Engineer: The target is a phospholipase/carboxylesterase/thioesterase domain-containing protein from Acidihalobacter: MPPDTLDCLENGARTPRHTLVWLHGLGADGHDLSTFAGLLLPEMSGVLRQVFPHAPYRHIALWGGETRAWYGFDSLEFGTSEHAADIDESVALIREVLERERRMLPPDGRLILGGFSQGGVIALAAGLAGDIRIDGIVALSTYLWGEVPDKHHALPVFMAHGTDDPVIPLALARSSVGRLRQAGIDVDWSEYPMQHQICDTEMVDLARWLRARLVAPPEPSTGG

The starting minibinder has 83 residues: MKIDVPEFLSFSRNEKNRVLSELTKEWAKSEGYKNADDFFEKNGVTPESYREYFKQFFEFLIEKQNLSKKEALKILEYIFLMQ

In silico complex, binder last:
């Protein structure tokens, strides 16, 4: 089946200097992260565009019908490879969003892809694919699916996780950070005393990280 | 702690997360781990250990929380649907 164009919630500047793309978790929609994202950088509202794609509807038996999902599963067969096809499809859909958003930006404009939980899996997979230039990845309460592509670049990544997360065990996130760093990716990693959520301290840290990426040009690196 | 599944399903998202966090800690202690992170440190982070983790949590819900199979599946379904 050909990929559909994703509907997106879109906020902020109509002629942006920078764009953030935010991917929601399973069963939510693009509105889910819009309030959180709107609180991050209020001082940049005049130049910042924020885009919230809605995941396609998928039939998920555990859900009892159709819900918005980047990838699903037909049963409780934990860790099966059935995710791979759905993930590839969602990466292709997000690639189209990133290509569109890159075209709207000036040549030196910054494009950052972020996601929470299931949306974070797609943010890492799509952002690391490397066929559309982006300037950073935000991966919240999530993990790395599959392998890091055999490319080296100073792509900054912000990752954060709850120490008490009962949905995605902390160990999966920590293992993901290690694998990313071993592949040469610059990961800013933080753990917070929380569950499967986004806390206030995390928002402060994320806003600081984003501000550094959006306000100042990347510094020349002698060793990254 | 003992969980009443209909009551759990009526909780807010924040309360559900807090309850699930306590349940996973109780599971870990019942298996001799400090927490879920300790399980993965000792068993590695692989598709196999990920499946084993949820299989053991499912069995814990039935055996130690005295849930029916259907009730335990609803707890697991919520965990997956929170992603």
């Amino acid at each position: 089946m050909p990929p559909d164009t994703l509907d997106c919630l879109e906020n902020g500047a109509r002629t942006p200097r920078h764009t953030l793309v935010w991917l929601h978790g399973l069963g939510a929609d693009g509105h889910d992260l819009s309030t959180f994202a709107g609180l991050l950088l209020p001082e940049m509202s005049g130049v910042l565009r924020q885009v919230f794609p809605h995941a396609p509807y998928r039939h998920i038996a555990l859900w009892g019908g159709e819900t918005r999902a980047w990838y699903g599963f037909d049963s409780l067969e934990f860790g099966t490879s059935e995710h791979a096809a759905d993930i590839d499809e969602s990466v292709a859909l997000i690639r189209e969003v990133l290509e569109r958003e890159r075209r709207m930006l000036p040549p030196d404009g910054r494009l950052i892809l972020g996601g929470f939980s299931q949306g974070g899996v797609i943010a890492l997979a799509a952002g690391l694919a490397g066929d559309i230039r982006i300037d950073g990845i935000v991966a919240l309460s999530t993990y790395l699916w599959g392998e890091v592509p055999d490319k080296h670049h100073a792509l900054p990544v912000f990752m954060a996780h709850g120490t008490d997360d009962p949905v995605i065990p902390l160990a999966l996130a920590r293992s993901s950070v290690g694998r990313l760093r071993q592949a040469g990716i610059d990961v800013d990693w933080s753990e917070y005393p929380m569950q499967h959520q986004i806390c206030d301290t995390e928002m402060v840290d994320l806003a600081r990280w984003l501000r550094a990426r959006l306000v100042a040009p990347p510094e020349p690196s002698t060793g990254g | 702690m003992k969980i009443d599944v209909p009551e759990f399903l009526s909780f807010s998202r924040n309360e559900k997360n807090r309850v699930l966090s306590e349940l996973t800690k109780e599971w870990a202690k019942s298996e001799g781990y400090k927490n879920a992170d300790d399980f993965f440190e000792k068993n590695g982070v692989t598709p196999e250990s990920y499946r084993e983790y949820f299989k053991q949590f499912f069995e814990f819900l039935i055996e130690k929380q005295n849930l029916s199979k259907k009730e335990a599946l609803k707890i697991l379904e919520y965990i997956f649907l929170m992603q």

Where does it sit?

Analyst: Mostly on target loops, across hydrophobic L62, W63, F73, L76 and F78, the stretch from D164 to S175, and the region around S117 and H196. All structures and binding effects here are computed, and would need experiments to confirm them.

Engineer: Binder L20 rests on target P166. What does L20T do?

Analyst: It comes out far behind in the prediction, with no reliable placement. Threonine may cover the proline poorly or weaken helix 2.

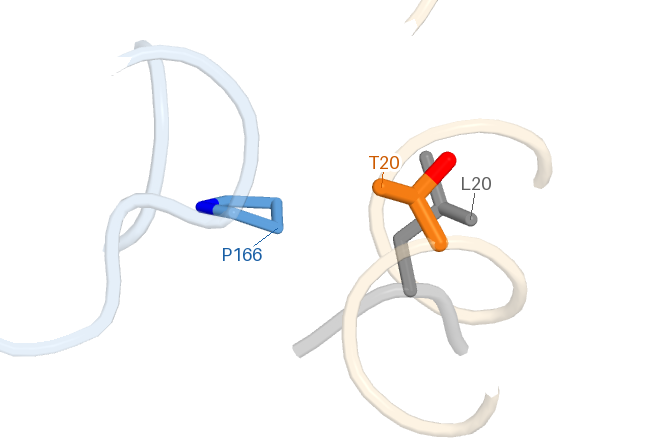
L20T beside target P166, with the old side chain gray, the new orange and target residues blue. Only one of the repeated predictions is pictured each time, with dashes for its possible hydrogen bonds; the discussion ignores those that don't recur across predictions.

Engineer: And S21N/K25R/E41Y/L73Y? Binder S21 and K25 bond to target D164, L73 touches target L76, and E41 has no steady partner.

Analyst: Binding is much less likely, by the model. No dependable complex emerges, and no single mutation can be blamed.

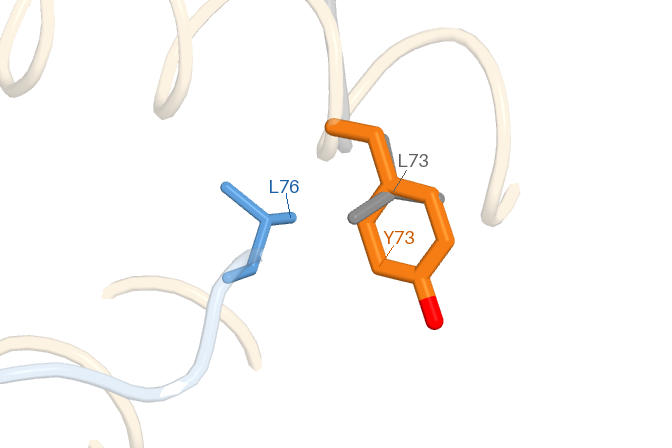
L73Y near target L76, overlaid on the parent's pose.

Engineer: Binder F80 lies against target L76 and F78. What about F80V?

Analyst: The prediction is about level. Valine meets target L62, F73 and L76, but binder K25 loses its salt bridge, possibly offsetting any gain.

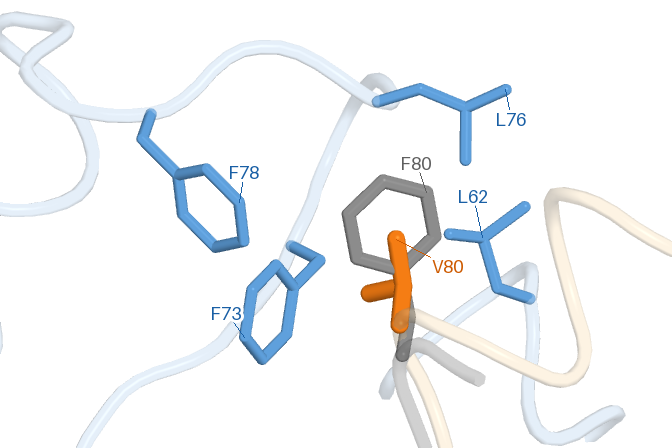
F80V among target L62, F73, L76 and F78.

Engineer: How does F40L/R51H/L73F fare? Binder F40 covers target P169, A171 and L172, while R51 touches target F78 and L73 target L76.

Analyst: It falls behind in the prediction. L40 loses target L172, H51 moves to target E77, and F73 to target L62. Binder D37's salt bridge also disappears, which may contribute.

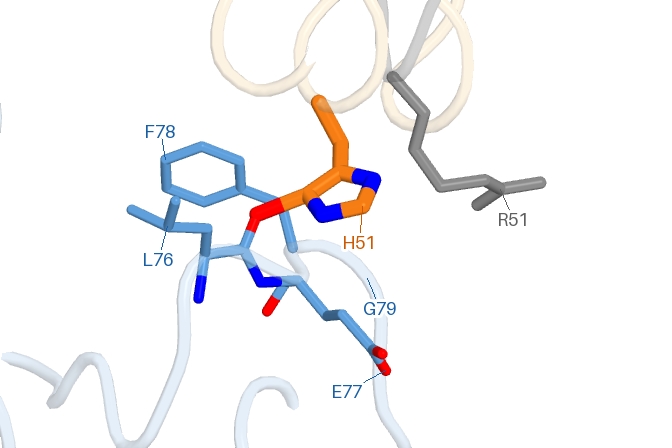
R51H beside target L76, E77, F78 and G79.

Engineer: Take N17Q/F54L/F80I/Q83L. Binder N17 meets target Q195 and H196, both phenylalanines touch target F78, and Q83's backbone bonds to target L26, S117 and Q118.

Analyst: This variant is less likely to bind, by the model. The binder shifts, putting I80 and L83 on target F73. Losing the terminal hydrogen bonds and the salt bridges to target D164 and R174 probably hurts.

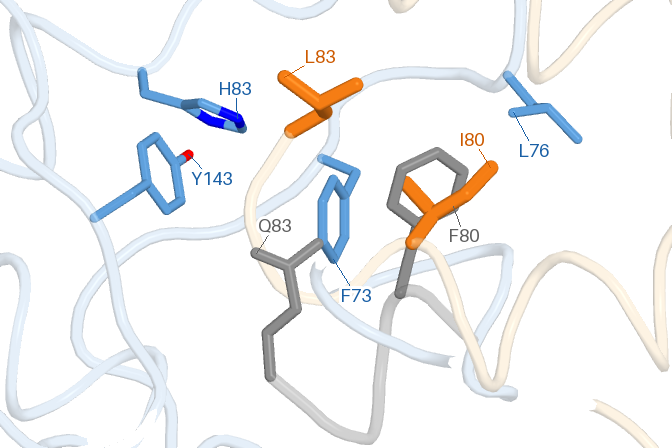
Q83L/F80I near target F73, L76, H83 and Y143, with the old binder overlaid on the new pose.

Engineer: What about K25N/F40I/V45Q? Binder K25 pairs with target D164, while F40 and V45 share target A171 and L172.

Analyst: It trails far behind in the prediction, without a credible pose. Lost charge pairing and poorer hydrophobic cover are both plausible causes.

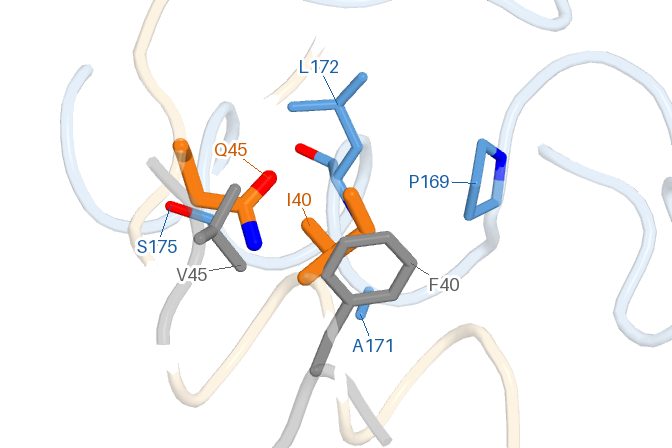
V45Q/F40I near target P169, A171, L172 and S175.

Engineer: And F80I alone, replacing the ring on target L76 and F78?

Analyst: It comes out ahead in the prediction and becomes the parent sequence. Isoleucine turns to target L62 and F73. Valine reaches them too, so isoleucine's extra carbon may fill that space better.

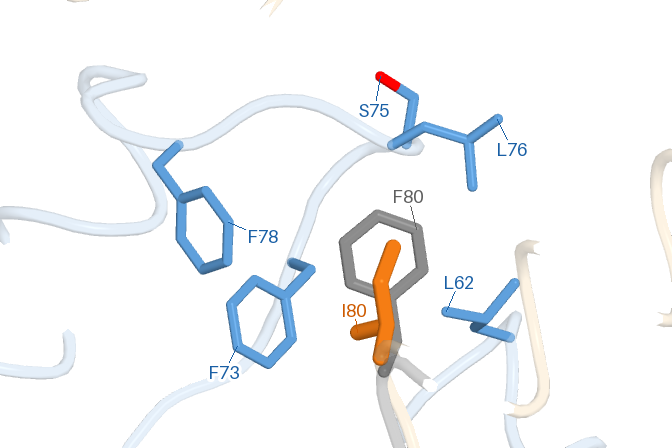
F80I among target L62, F73, S75, L76 and F78.

Engineer: In this parent, binder F40 touches target P169 and A171. What does F40I do?

Analyst: It makes binding less likely, by the model. Both contacts persist, but binder K25 and D37 lose their salt bridges while E41 gains one. Branching near the backbone may reposition helix 3.

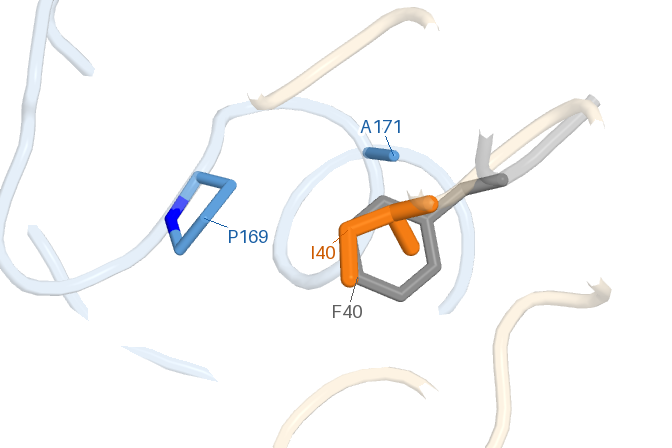
F40I against target P169 and A171.

Engineer: Consider N17Q/D37N/Q83L. Binder N17 bonds to target H196, D37 pairs with target R174, and Q83 holds target L26, S117 and Q118.

Analyst: The prediction puts it far behind. The hydrogen bonds survive and L83 adds hydrophobic contacts, so more packing is no guarantee. Neutralizing D37 and losing binder K25's salt bridge may matter, though the contacts hardly explain so large a drop.

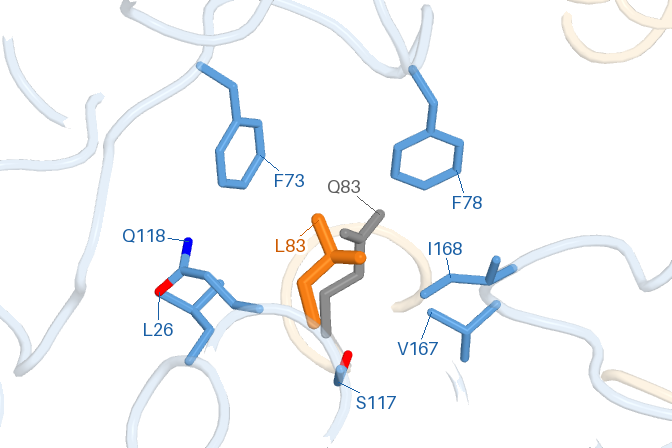
Q83L among target L26, F73, F78, S117, Q118, V167 and I168.

Engineer: Binder I80 sits on target L62 and F73. How about I80W?

Analyst: It roughly ties in the prediction, so I80 stays. Tryptophan keeps target L62 and exchanges F73 for target F78, G79 and T80, apparently an even trade.

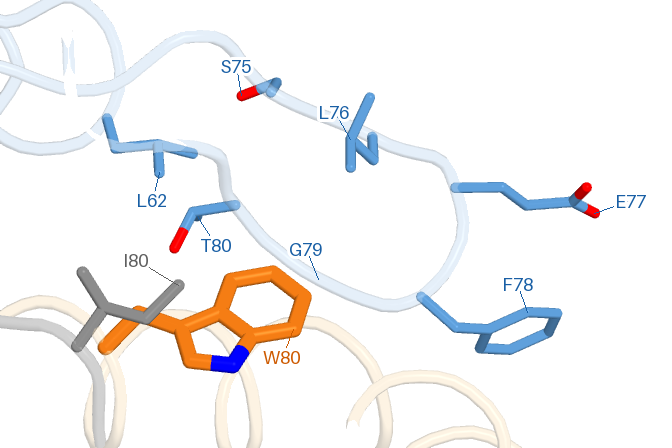
I80W beside target L62 and the S75 to T80 loop.

Engineer: And L20N/K25R/Y53F? The old residues contact target P166, D164 and P169, respectively.

Analyst: By the model, it is far less likely to bind, and its placement is uncertain. As with L20T, a polar residue faces the proline, but the other mutations could also be responsible.

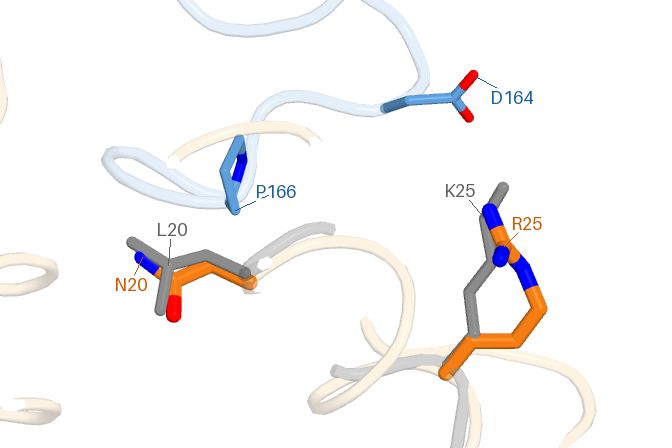
K25R/L20N near target D164 and P166, overlaid on the parent's pose.

Engineer: What of F40L/V45A/L81K? Binder F40 touches target P169 and A171, V45 target A171, L172 and S175, and L81 target L62 and W63.

Analyst: This variant moves ahead in the prediction and is the new parent sequence. L40 keeps both contacts, A45's backbone hydrogen-bonds to target S175, and K81 lies on target W63. Alanine may let the loop approach more closely, though no mutation is isolated, and F40L also appears in a losing variant.

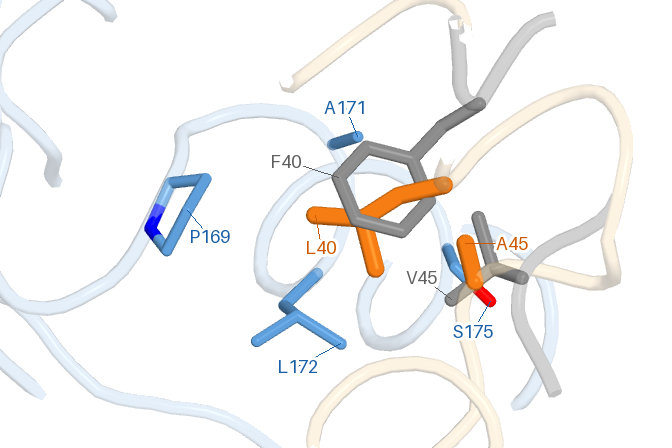
V45A/F40L beside target P169, A171, L172 and S175.

Engineer: How about S21I/T24Q/L76M/E77I? Binder S21 now only grazes target D164 and P166, T24 has no steady contact, L76 meets the target's own L76, and E77 touches target W63.

Analyst: It is more likely to bind, by the model, and is carried forward. I21 presses on target D164 and P166, and Q24 hydrogen-bonds to that proline's backbone. M76 keeps its partner, while I77 spans target L62 and W63. Better cover of the proline and the hydrophobic patch may both help.

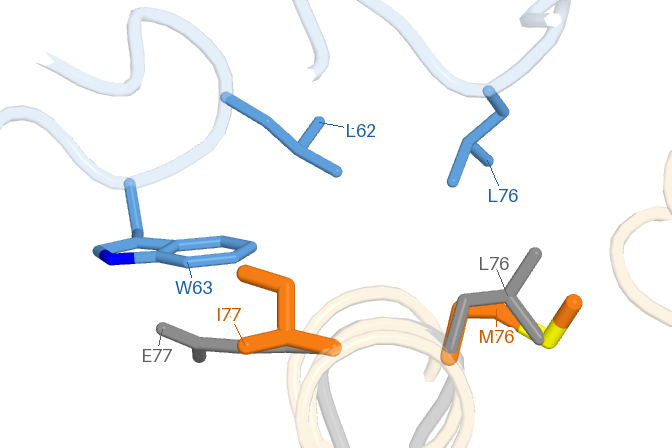
E77I/L76M with target L62, W63 and L76.

Engineer: Take T46S/F58Y/M82F/Q83F. Binder T46 brushes target L172, F58 touches target L76, and M82 and Q83 lie on target V167 while making backbone hydrogen bonds nearby.

Analyst: It comes out behind in the prediction. Y58 moves to target F78, and the terminal rings add packing against target H196 and F73. Their bulk may displace the binder, since its bonds from N14 to target Q195 and E41 to target R174 vanish.

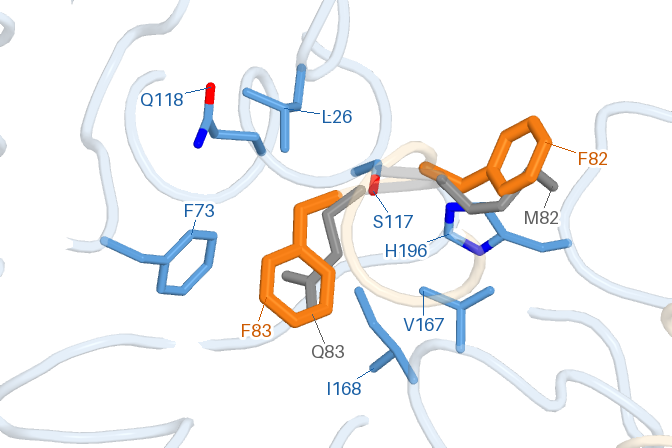
Q83F/M82F among target L26, F73, S117, Q118, V167 and H196.

Engineer: And N17Q/R18K/T46S? Binder N17 hydrogen-bonds to target Q195, while R18 and T46 only skim target Q195 and L172.

Analyst: Predicted binding is essentially unchanged, and the parent sequence stays. Q17 bonds to target H196's backbone instead, seemingly an equivalent exchange, and the other two remain marginal.

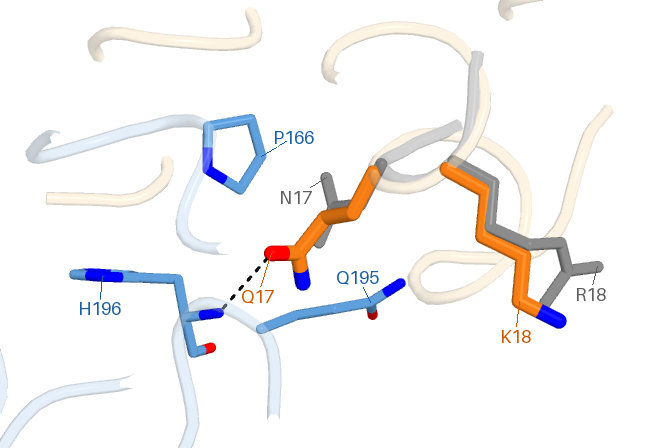
N17Q/R18K near target P166, Q195 and H196.

Engineer: What about N17L/R51W/M76I/M82N? Binder N17 meets target P166 and Q195, R51 target E77 through G79, M76 target L76, and M82 target V167 and H196.

Analyst: It draws about level in the prediction and is not kept. L17 retains packing without the hydrogen bond, W51 moves to target F73 and L76, and I76 and N82 keep their partners. These positions may be tolerant, or the effects may cancel.

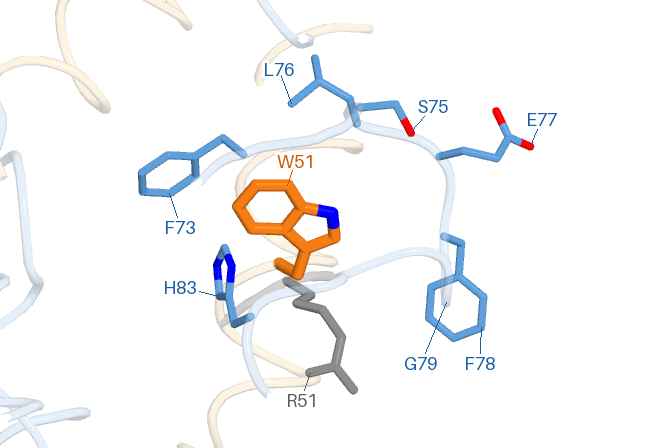
R51W near target F73, L76, E77, F78 and G79.

Engineer: Which design is best overall?

Analyst: The one carrying S21I/T24Q/F40L/V45A/L76M/E77I/F80I/L81K, far ahead of the start in the prediction and with a confidently modelled interface: MKIDVPEFLSFSRNEKNRVLIELQKEWAKSEGYKNADDFLEKNGATPESYREYFKQFFEFLIEKQNLSKKEALKIMIYIIKMQ

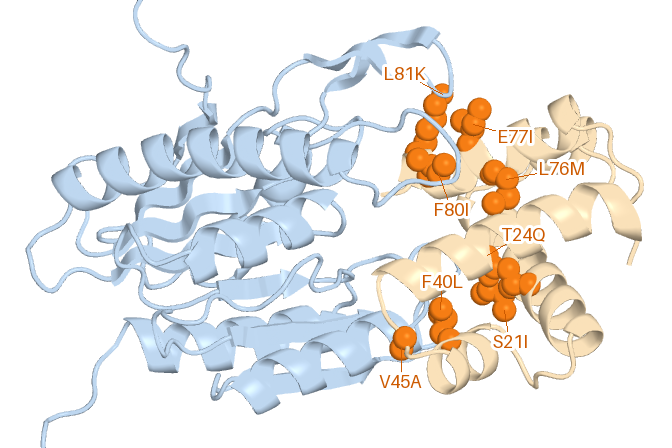
The final complex, with the target pale blue, the binder pale orange and mutated side chains as orange spheres.

Engineer: What does this target want from a binder?

Analyst: The predictions favor a hydrophobic face on helix 5, with I77 and I80 covering target L62, W63 and F73. Isoleucine at 80 has the cleanest support, as a single mutation. Binder F54, F58, L73 and M76 cover target L76 and F78, while aromatic Y50 and Y53 rest on target P169.

Around target P166, they favor nonpolar residues at 20 and 21 and a hydrogen-bonding glutamine at 24. Near target A171 to S175, they favor L40 together with small A45, plus an acidic residue to pair with target R174. Binder positions 82 and 83 hold target H196, S117 and Q118 through backbone bonds.

They argue against polar residues at 20 and isoleucine at 40. Neutralizing D37 or making Q83 hydrophobic also looks unfavorable, although that evidence comes only from combined mutations.